# Side-chain recognition at a BlaI/MecI/CopY family regulator

A lone tyrosine stood out among the leucines, phenylalanines and charged residues of a largely helical site on a BlaI/MecI/CopY family transcriptional regulator from a Bacteroidaceae bacterium. Facing it was a 90-residue minibinder. All structures and binding effects described here were computed, and none was measured.

Target sequence: MNNNKIMKALTKAEMEVMNVLWDVSQALTVHEIVAQYPEPQPAYTTVGTFLKILEAKGYVEHHRKDVTGRTFYYSPMLTREKYTTQVLNDVKNTLFGNSAKRFCSFLIQNEELSESDLKEILTLIHNS

Starting binder: SKFFKLFLKLMAPLKKLFKKRGDGKSAKEIKKFIKYLRSVLKSKDYDSDDVVEEVRKRLFNVLDFLASNNPSFEKISQQFRQLFYIFVNQ

Modelled complex:
Amino acid sequence: MNNNKIMKALTKAEMEVMNVLWDVSQALTVHEIVAQYPEPQPAYTTVGTFLKILEAKGYVEHHRKDVTGRTFYYSPMLTREKYTTQVLNDVKNTLFGNSAKRFCSFLIQNEELSESDLKEILTLIHNS
Amino acid sequence: SKFFKLFLKLMAPLKKLFKKRGDGKSAKEIKKFIKYLRSVLKSKDYDSDDVVEEVRKRLFNVLDFLASNNPSFEKISQQFRQLFYIFVNQ
């Protein structure tokens, strides 16, 4: 395993594209992705640029549905849950080193989080 | 709102880290955000879009301040931004 695994950061615009792909749960064309945005919608070419960036970062892949078309369909390479877990682990590791015990102890200390909230967060971390 | 509680808990060790490094200005900015976020959690309106956007703005301003004064914190500042976007969109 790579010990220096801090995930490549997403901009707000890139995160918006990822949220579309995660919410729809199907591979989508650029036009279909644009159609999911509220007004004002981004330009087709702008979304295309973000998809190329996301592919280079390892978050998105593309394919064609059939050999007759030149239309690419895009899908996420990791689930929203996996991405969330990796981001939480990066924060945990930075603030508490690699000590899951210290992180869990810190979260359990008192007081503004319920035990069910803590279980939800720990489940996200454990699934990493 | 439970995500605001998570951010509140994460800010305390972050503030302590900057204080330990002798960066009192960064620790003070973090303390200001902690105070603001506690006030948000006491109000009944903490789930409104306007409040969520103000929390984002103040958090990102603190993260910008930390990264500009401590370039080694740029990567972690980006992870805090990612975490905010993850939880606000849940």

Each variant was made from the current lead, the best design up to that point, and compared with it. All mutations were in the binder.

## 1. K5R and K9D

In helix 1, Lys5 hydrogen-bonded to the backbone of target Glu112 and touched Leu113, while Lys9 lay against target Phe106, Leu107 and Leu113. The variant scored below the starting design and could not be placed reliably. A short, negative aspartate probably suited this hydrophobic patch less than lysine's long stem, although the two mutations could not be judged separately.

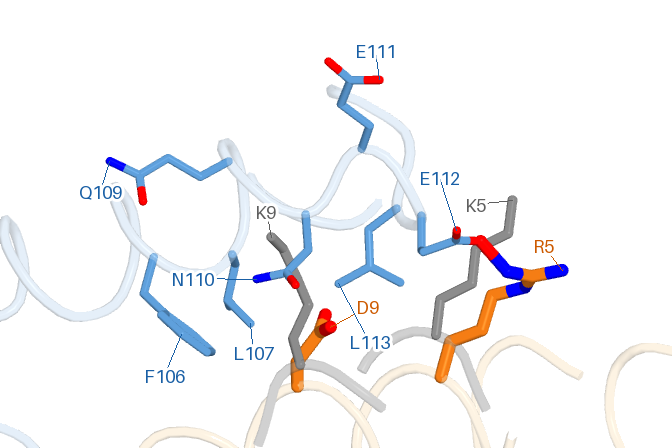
K9D and K5R near target Phe106, Leu107, Glu112 and Leu113, with old side chains in gray, new ones in orange and target residues in blue. These views use one predicted model apiece and draw its polar contacts as dashes; some don't hold up in repeat predictions, and the text doesn't count them.

## 2. I86V

Ile86, in helix 4, rested against target Tyr83, Thr84 and Val87. Predicted binding was essentially unchanged, and the starting design remained the current lead. Valine kept Tyr83 and Thr84 but lost Val87, suggesting that the extra carbon mattered little.

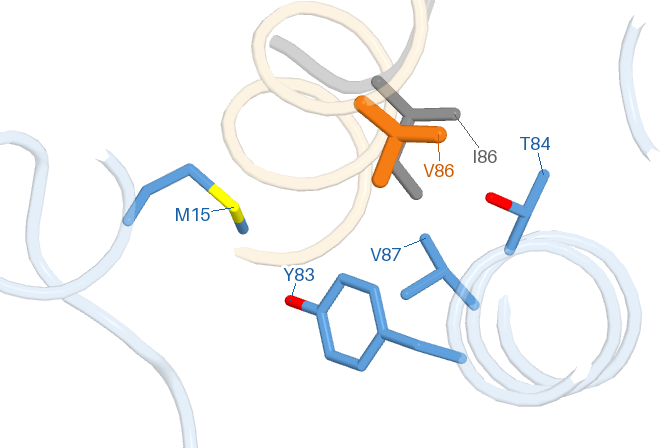
I86V beside target Tyr83, Thr84 and Val87.

## 3. Y85K

The neighboring Tyr85 lay along target Lys12. Exchanging it for lysine reduced predicted binding and left the binding geometry uncertain. The mutation removed a flat surface for the target lysine's stem and may have added charge repulsion.

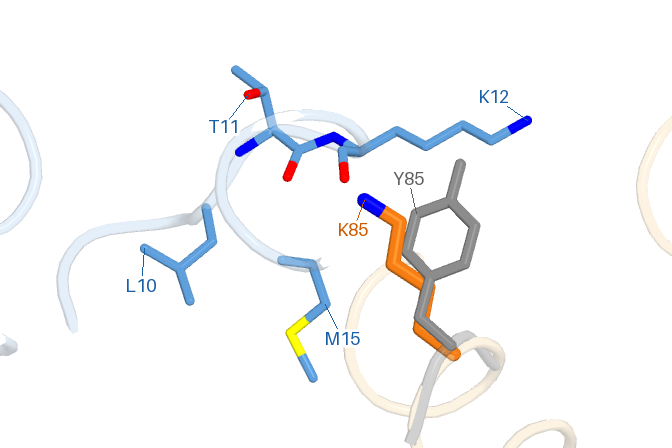
Y85K, overlaid on the earlier design's pose, near target Thr11, Lys12 and Met15.

## 4. L6Q and L83F

Leu6 in helix 1 touched target Ile121, and Leu83 in helix 4 met target Val87 and Leu88. This variant scored below the current lead, with no dependable model of the complex. Either polar glutamine on a hydrophobic surface or crowding by phenylalanine could have been responsible.

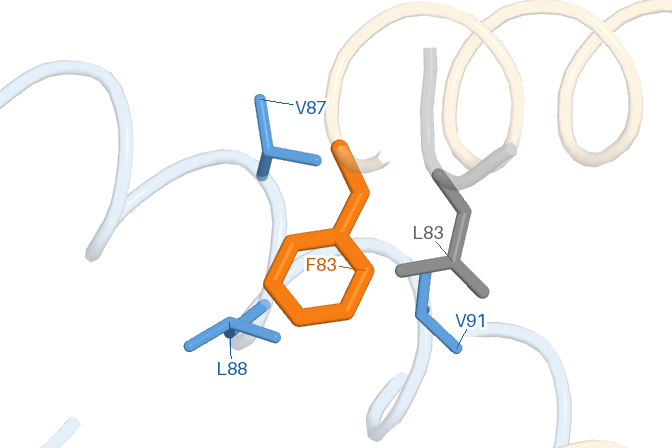
L83F beside target Val87, Leu88 and Val91.

## 5. F80M and L83F

Phe80 sat against target Val91, one helical turn from Leu83 and its contacts with target Val87 and Leu88. Predicted binding was reduced, and the binder's position was unresolved. L83F, shared with the previous variant, was a plausible cause, but losing the ring at 80 may also have counted.

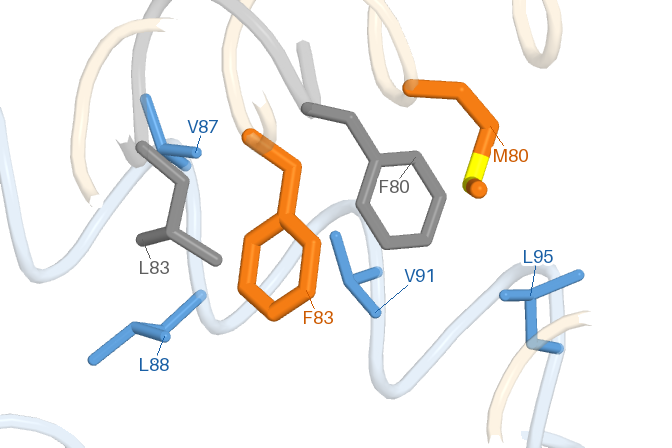
L83F and F80M along target Val87, Leu88, Val91 and Leu95.

## 6. L8Q and Y85I

Leu8 in helix 1 only grazed target Glu112, whereas Tyr85 leaned on target Lys12. The pair scored below the current lead and gave no trustworthy arrangement. As with Y85K, the missing aromatic ring may have mattered, though L8Q could have contributed.

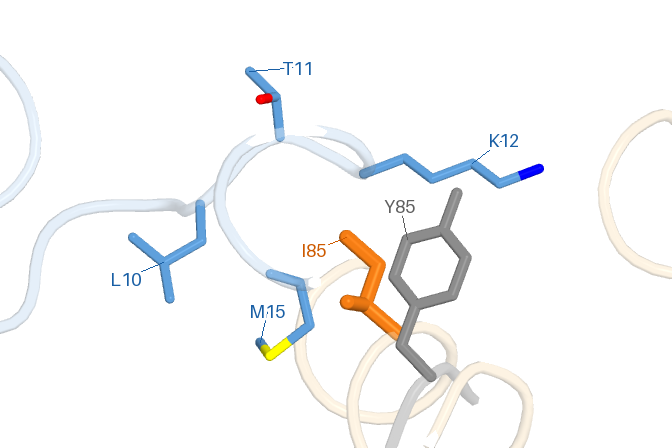
Y85I near target Thr11, Lys12 and Met15.

## 7. Q82F

Gln82, in helix 4, hydrogen-bonded to target Tyr83 and the backbone of target Leu10, and also touched Leu10 and Val87. With phenylalanine there, predicted binding was reduced and the placement became doubtful. The bulkier ring could replace neither hydrogen bond and probably left polar target groups without a partner.

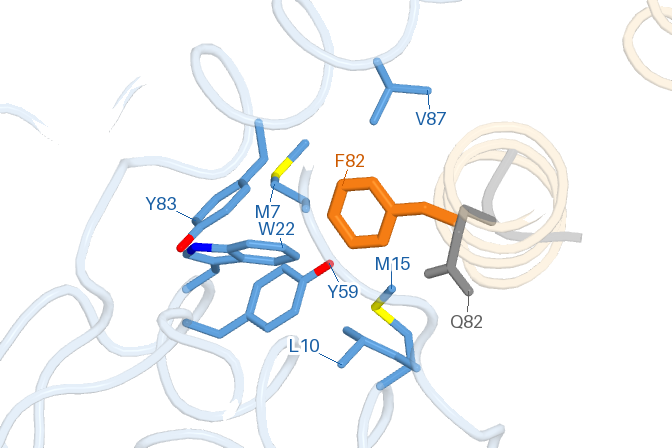
Q82F among target Leu10, Tyr83 and Val87.

## 8. P13Y and N89H

Pro13 in helix 1 contacted target Phe96 and Phe106, while Asn89, in the terminal loop, brushed target Asn19. The variant scored far above the starting design and became the current lead. Tyr13 kept both phenylalanines and added target Leu95, and His89 hydrogen-bonded to target Asn19, Asp23 and Arg80. Broader aromatic contact, removal of a helix-straining proline and the new polar bonds could all have helped.

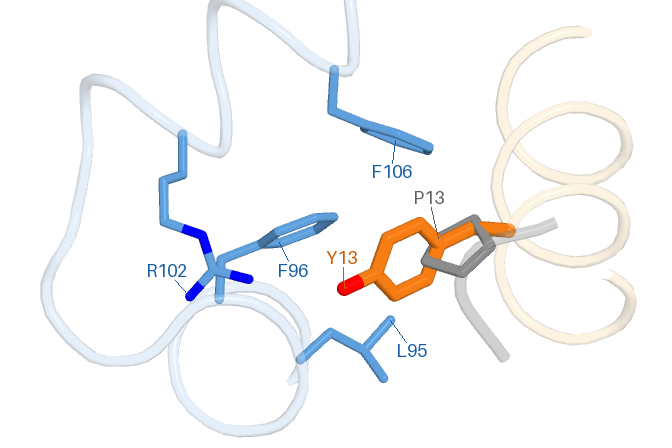
P13Y beside target Leu95, Phe96 and Phe106.

## 9. Y13M and R38H

Tyr13 spanned target Leu95, Phe96 and Phe106, and Arg38 in helix 2 formed a salt bridge with target Glu112. Predicted binding was greatly reduced. Met13 retained only Phe106, His38 made no lasting contact, and binder Lys9 lost its hold on target Leu107 and the Phe106 backbone. Losing the ring, the charge or both seemed to have unsettled helix 1.

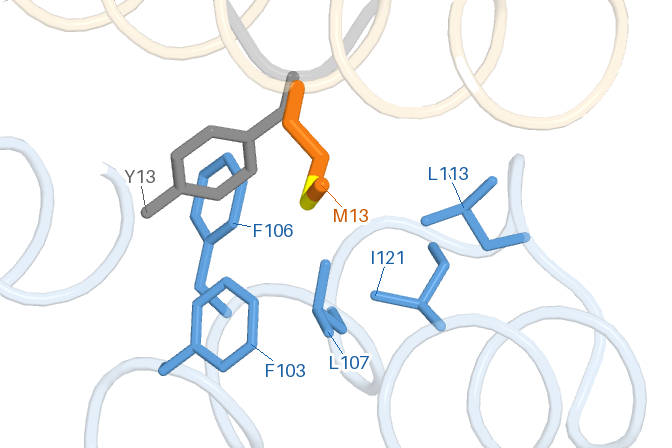
Y13M, with the old binder overlaid on the new pose, near target Phe103, Phe106 and Leu107.

## 10. Y13P and H89S

These mutations removed Tyr13 from target Leu95, Phe96 and Phe106, and His89 from target Asn19, Asp23 and Arg80. The result scored far below the current lead. Proline only skimmed Leu95, serine bonded to Asn19 alone, and binder Lys9 lost target Leu107 and Leu113. This second replacement of Tyr13 supported a role for its ring, without isolating it.

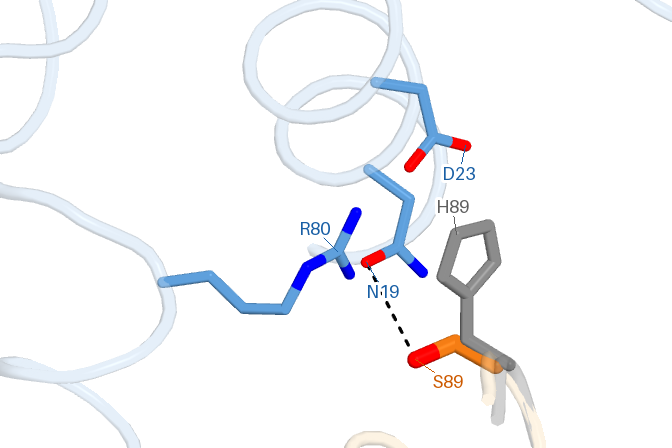
H89S facing target Asn19, Asp23 and Arg80.

## 11. R56E and V88S

Neither Arg56 in helix 3 nor Val88 in helix 4 made persistent contact with the target. Predicted binding was improved, and both mutations entered the current lead. Glu56 formed a salt bridge with target Lys12, while Ser88 stayed out of contact. Turning a like charge into a complementary one was the likelier explanation, although V88S might have acted indirectly.

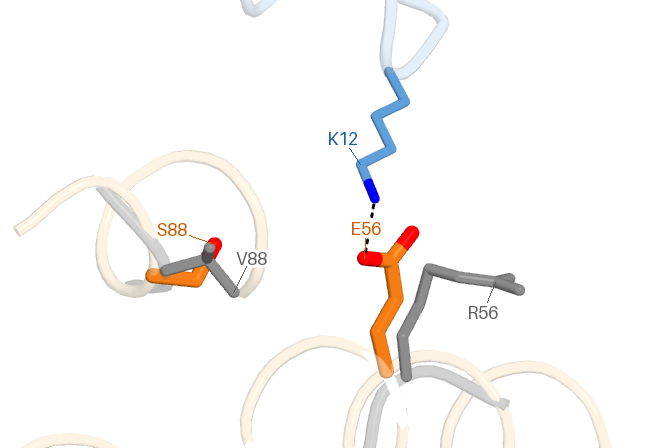
R56E and V88S, shown with target Lys12.

## 12. Q79E and L83I

In helix 4, Gln79 touched target Asp90 and Val91 and hydrogen-bonded to Thr94, while Leu83 covered target Val87, Leu88 and Val91. The variant scored about level with the current lead and was not kept. Glu79 preserved its contacts but brought a negative charge close to Asp90, and Ile83 lost Leu88. Similar side-chain sizes may have kept the overall fit intact.

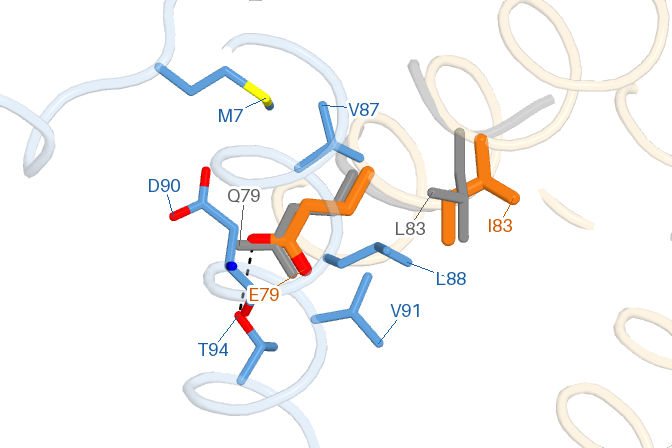
Q79E and L83I along target Val87, Leu88, Asp90, Val91 and Thr94.

## 13. I86K and F87L

Ile86 lay against target Tyr83, Thr84 and Val87, and Phe87 adjoined it on Thr84. Predicted binding was sharply reduced, and no reliable complex emerged. Since valine had been tolerated at 86, lysine's charge and length were reasonable suspects, as was the loss of the ring at 87.

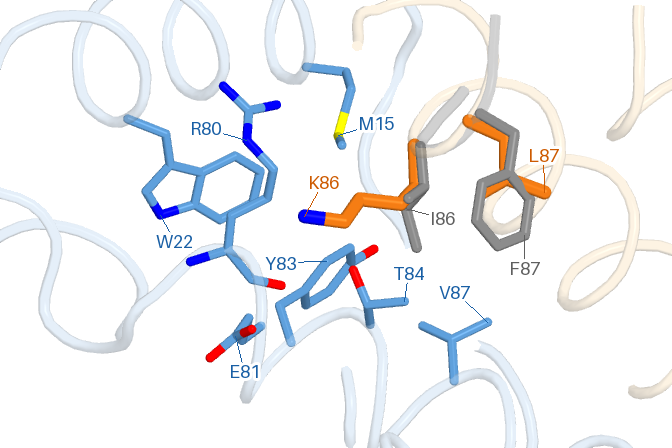
I86K and F87L, overlaid on the earlier design's pose, near target Tyr83, Thr84 and Val87.

## 14. L83Y

Here only binder Leu83, seated on target Val87, Leu88 and Val91, was replaced. The variant scored below the current lead. Tyrosine kept just Leu88, and binder Phe3 moved onto target Thr84 and Leu88, indicating a rearrangement. Together with both L83F variants and the tolerated isoleucine, this suggested too little room for an aromatic ring.

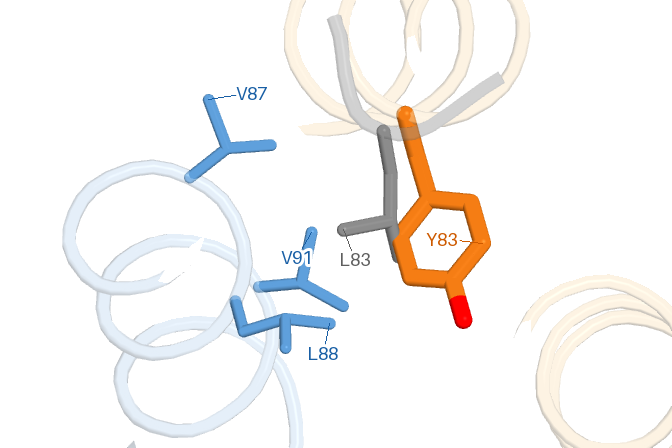
L83Y against target Val87, Leu88 and Val91.

## 15. L6R and R38A

Leu6 touched target Leu113 and Ile121, and Arg38 paired with target Glu112. Predicted binding was much reduced. Arg6 turned to target Asn110, Ala38 only grazed target Leu122, and binder Lys2 left target Asp117 and Glu120. Helix 1 apparently shifted after a hydrophobic contact and a salt bridge were removed together.

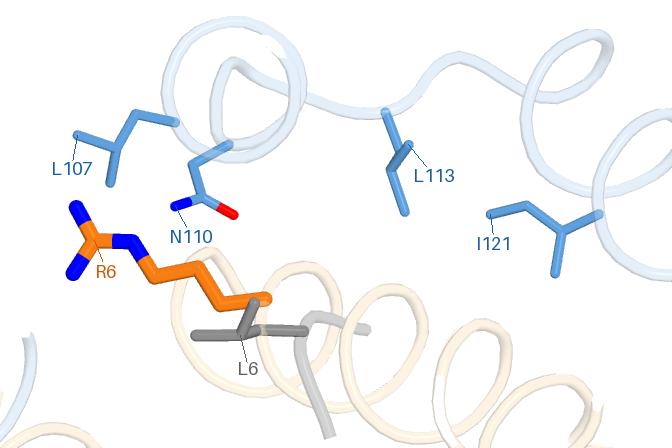
L6R near target Asn110, Leu113 and Ile121.

## 16. H89Y

In the current lead, His89 touched and hydrogen-bonded to target Asn19 and Asp23. Tyrosine left predicted binding about unchanged, so histidine stayed. The new ring rested on Asn19 without either hydrogen bond. Those bonds therefore seemed dispensable, which pointed toward Tyr13 as the larger contributor in variant 8.

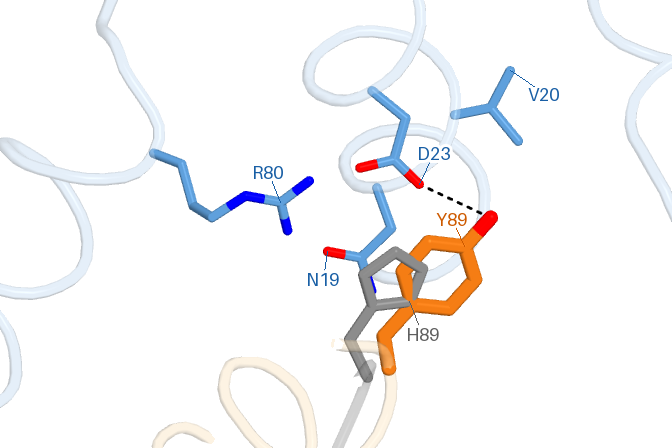
H89Y beside target Asn19, Asp23 and Arg80.

## 17. K5R

By now, Lys5 made only glancing contact with target Glu112 and Leu113. The arginine variant scored above the current lead and replaced it. Arg5 lay against Glu112 and formed a salt bridge, probably helped by its longer reach and broad charged group. Binder Ser1 and Phe3 also took over from Lys2 around target Asp117 and Glu120. The result cast suspicion on K9D in variant 1, although the surrounding sequence had since changed.

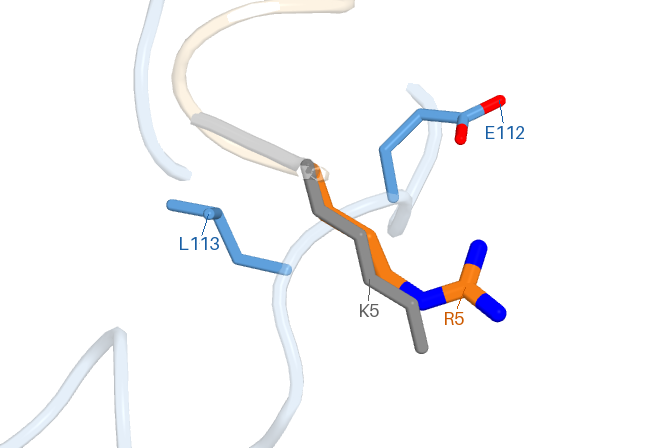
K5R beside target Glu112 and Leu113.

## 18. L6Y and L10A

In helix 1, Leu6 met target Ile121 and Leu10 met target Phe106. Predicted binding was strongly reduced. Tyr6 moved to target Leu113, Ala10 hardly reached Phe106, and binder Ser1 and Phe3 lost contacts around target Asp117 and Glu120. Adding bulk at one position and removing it a turn away probably spoiled the fit.

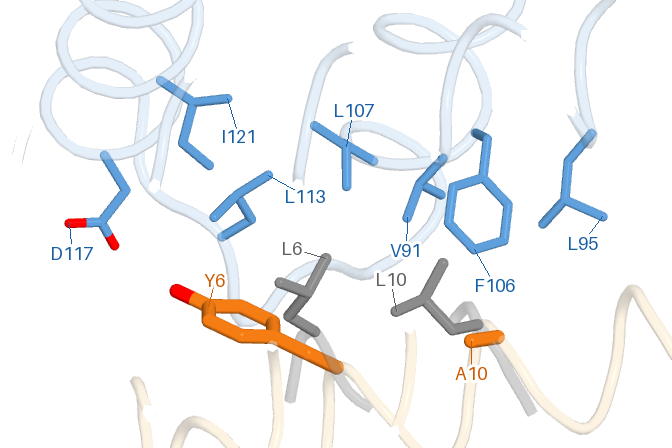
L6Y and L10A near target Phe106, Leu113 and Ile121.

## 19. K2M and F60A

Neither Lys2, in the N-terminal loop, nor Phe60, in helix 3, was in sustained contact with the target. The variant scored below the current lead. Met2 reached target Asp117, Glu120 and Ile121, but at the cost of contacts made by binder Ser1 and Phe3. Ala60 remained out of contact, so any effect it had was presumably indirect, perhaps through the binder's own fold.

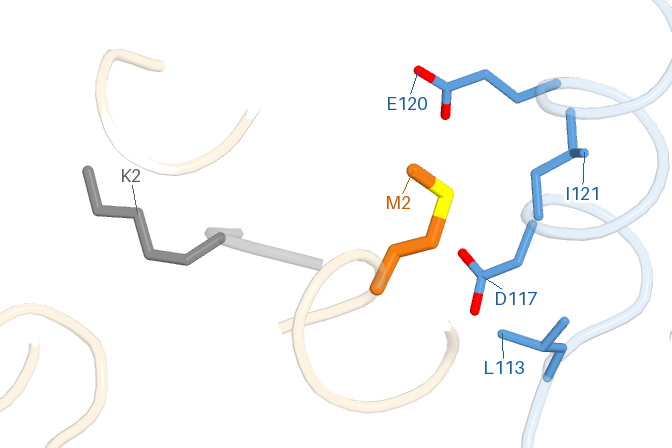
K2M, with the old binder overlaid on the new pose, near target Asp117, Glu120 and Ile121.

## The final design

Variant 17 was the best overall, carrying K5R, P13Y, R56E, V88S and N89H. It scored far above the starting design, and its interface was modelled with confidence.

Final binder: SKFFRLFLKLMAYLKKLFKKRGDGKSAKEIKKFIKYLRSVLKSKDYDSDDVVEEVEKRLFNVLDFLASNNPSFEKISQQFRQLFYIFSHQ

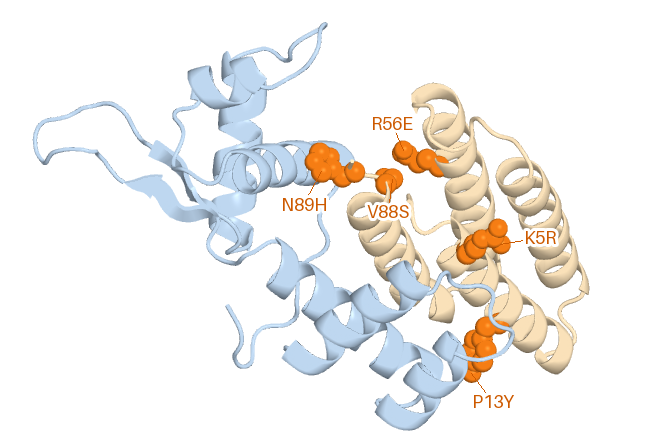
The final complex, with the target in pale blue, the binder in pale orange and side chains that differ from the start as orange spheres.

## What the predictions favored

Helices 1 and 4 carried most of the interface. In helix 1, the predictions favored tyrosine at 13, whose ring met target Leu95, Phe96 and Phe106 and whose hydroxyl could account for a hydrogen bond to the Leu95 backbone. They also favored keeping Leu6 against target Ile121, and Lys9 and Leu10 against target Phe106. Each of these positions was changed only alongside another, so individual contributions remained uncertain.

In helix 4, the preferred residues were a hydrogen-bonding glutamine at 82, leucine or isoleucine at 83, tyrosine at 85 beside target Lys12, and isoleucine or valine at 86. Around this core, the predictions favored complementary charges: Arg5 and probably Arg38 for target Glu112, and probably Glu56 for target Lys12. Position 89 accepted histidine or tyrosine.

The clearest things to avoid were aromatic rings at 82 and 83 and lysine at 85. Paired mutations also argued, less directly, against polar or charged residues at 6, aspartate at 9, lysine at 86, and the loss of Tyr13 or Arg38.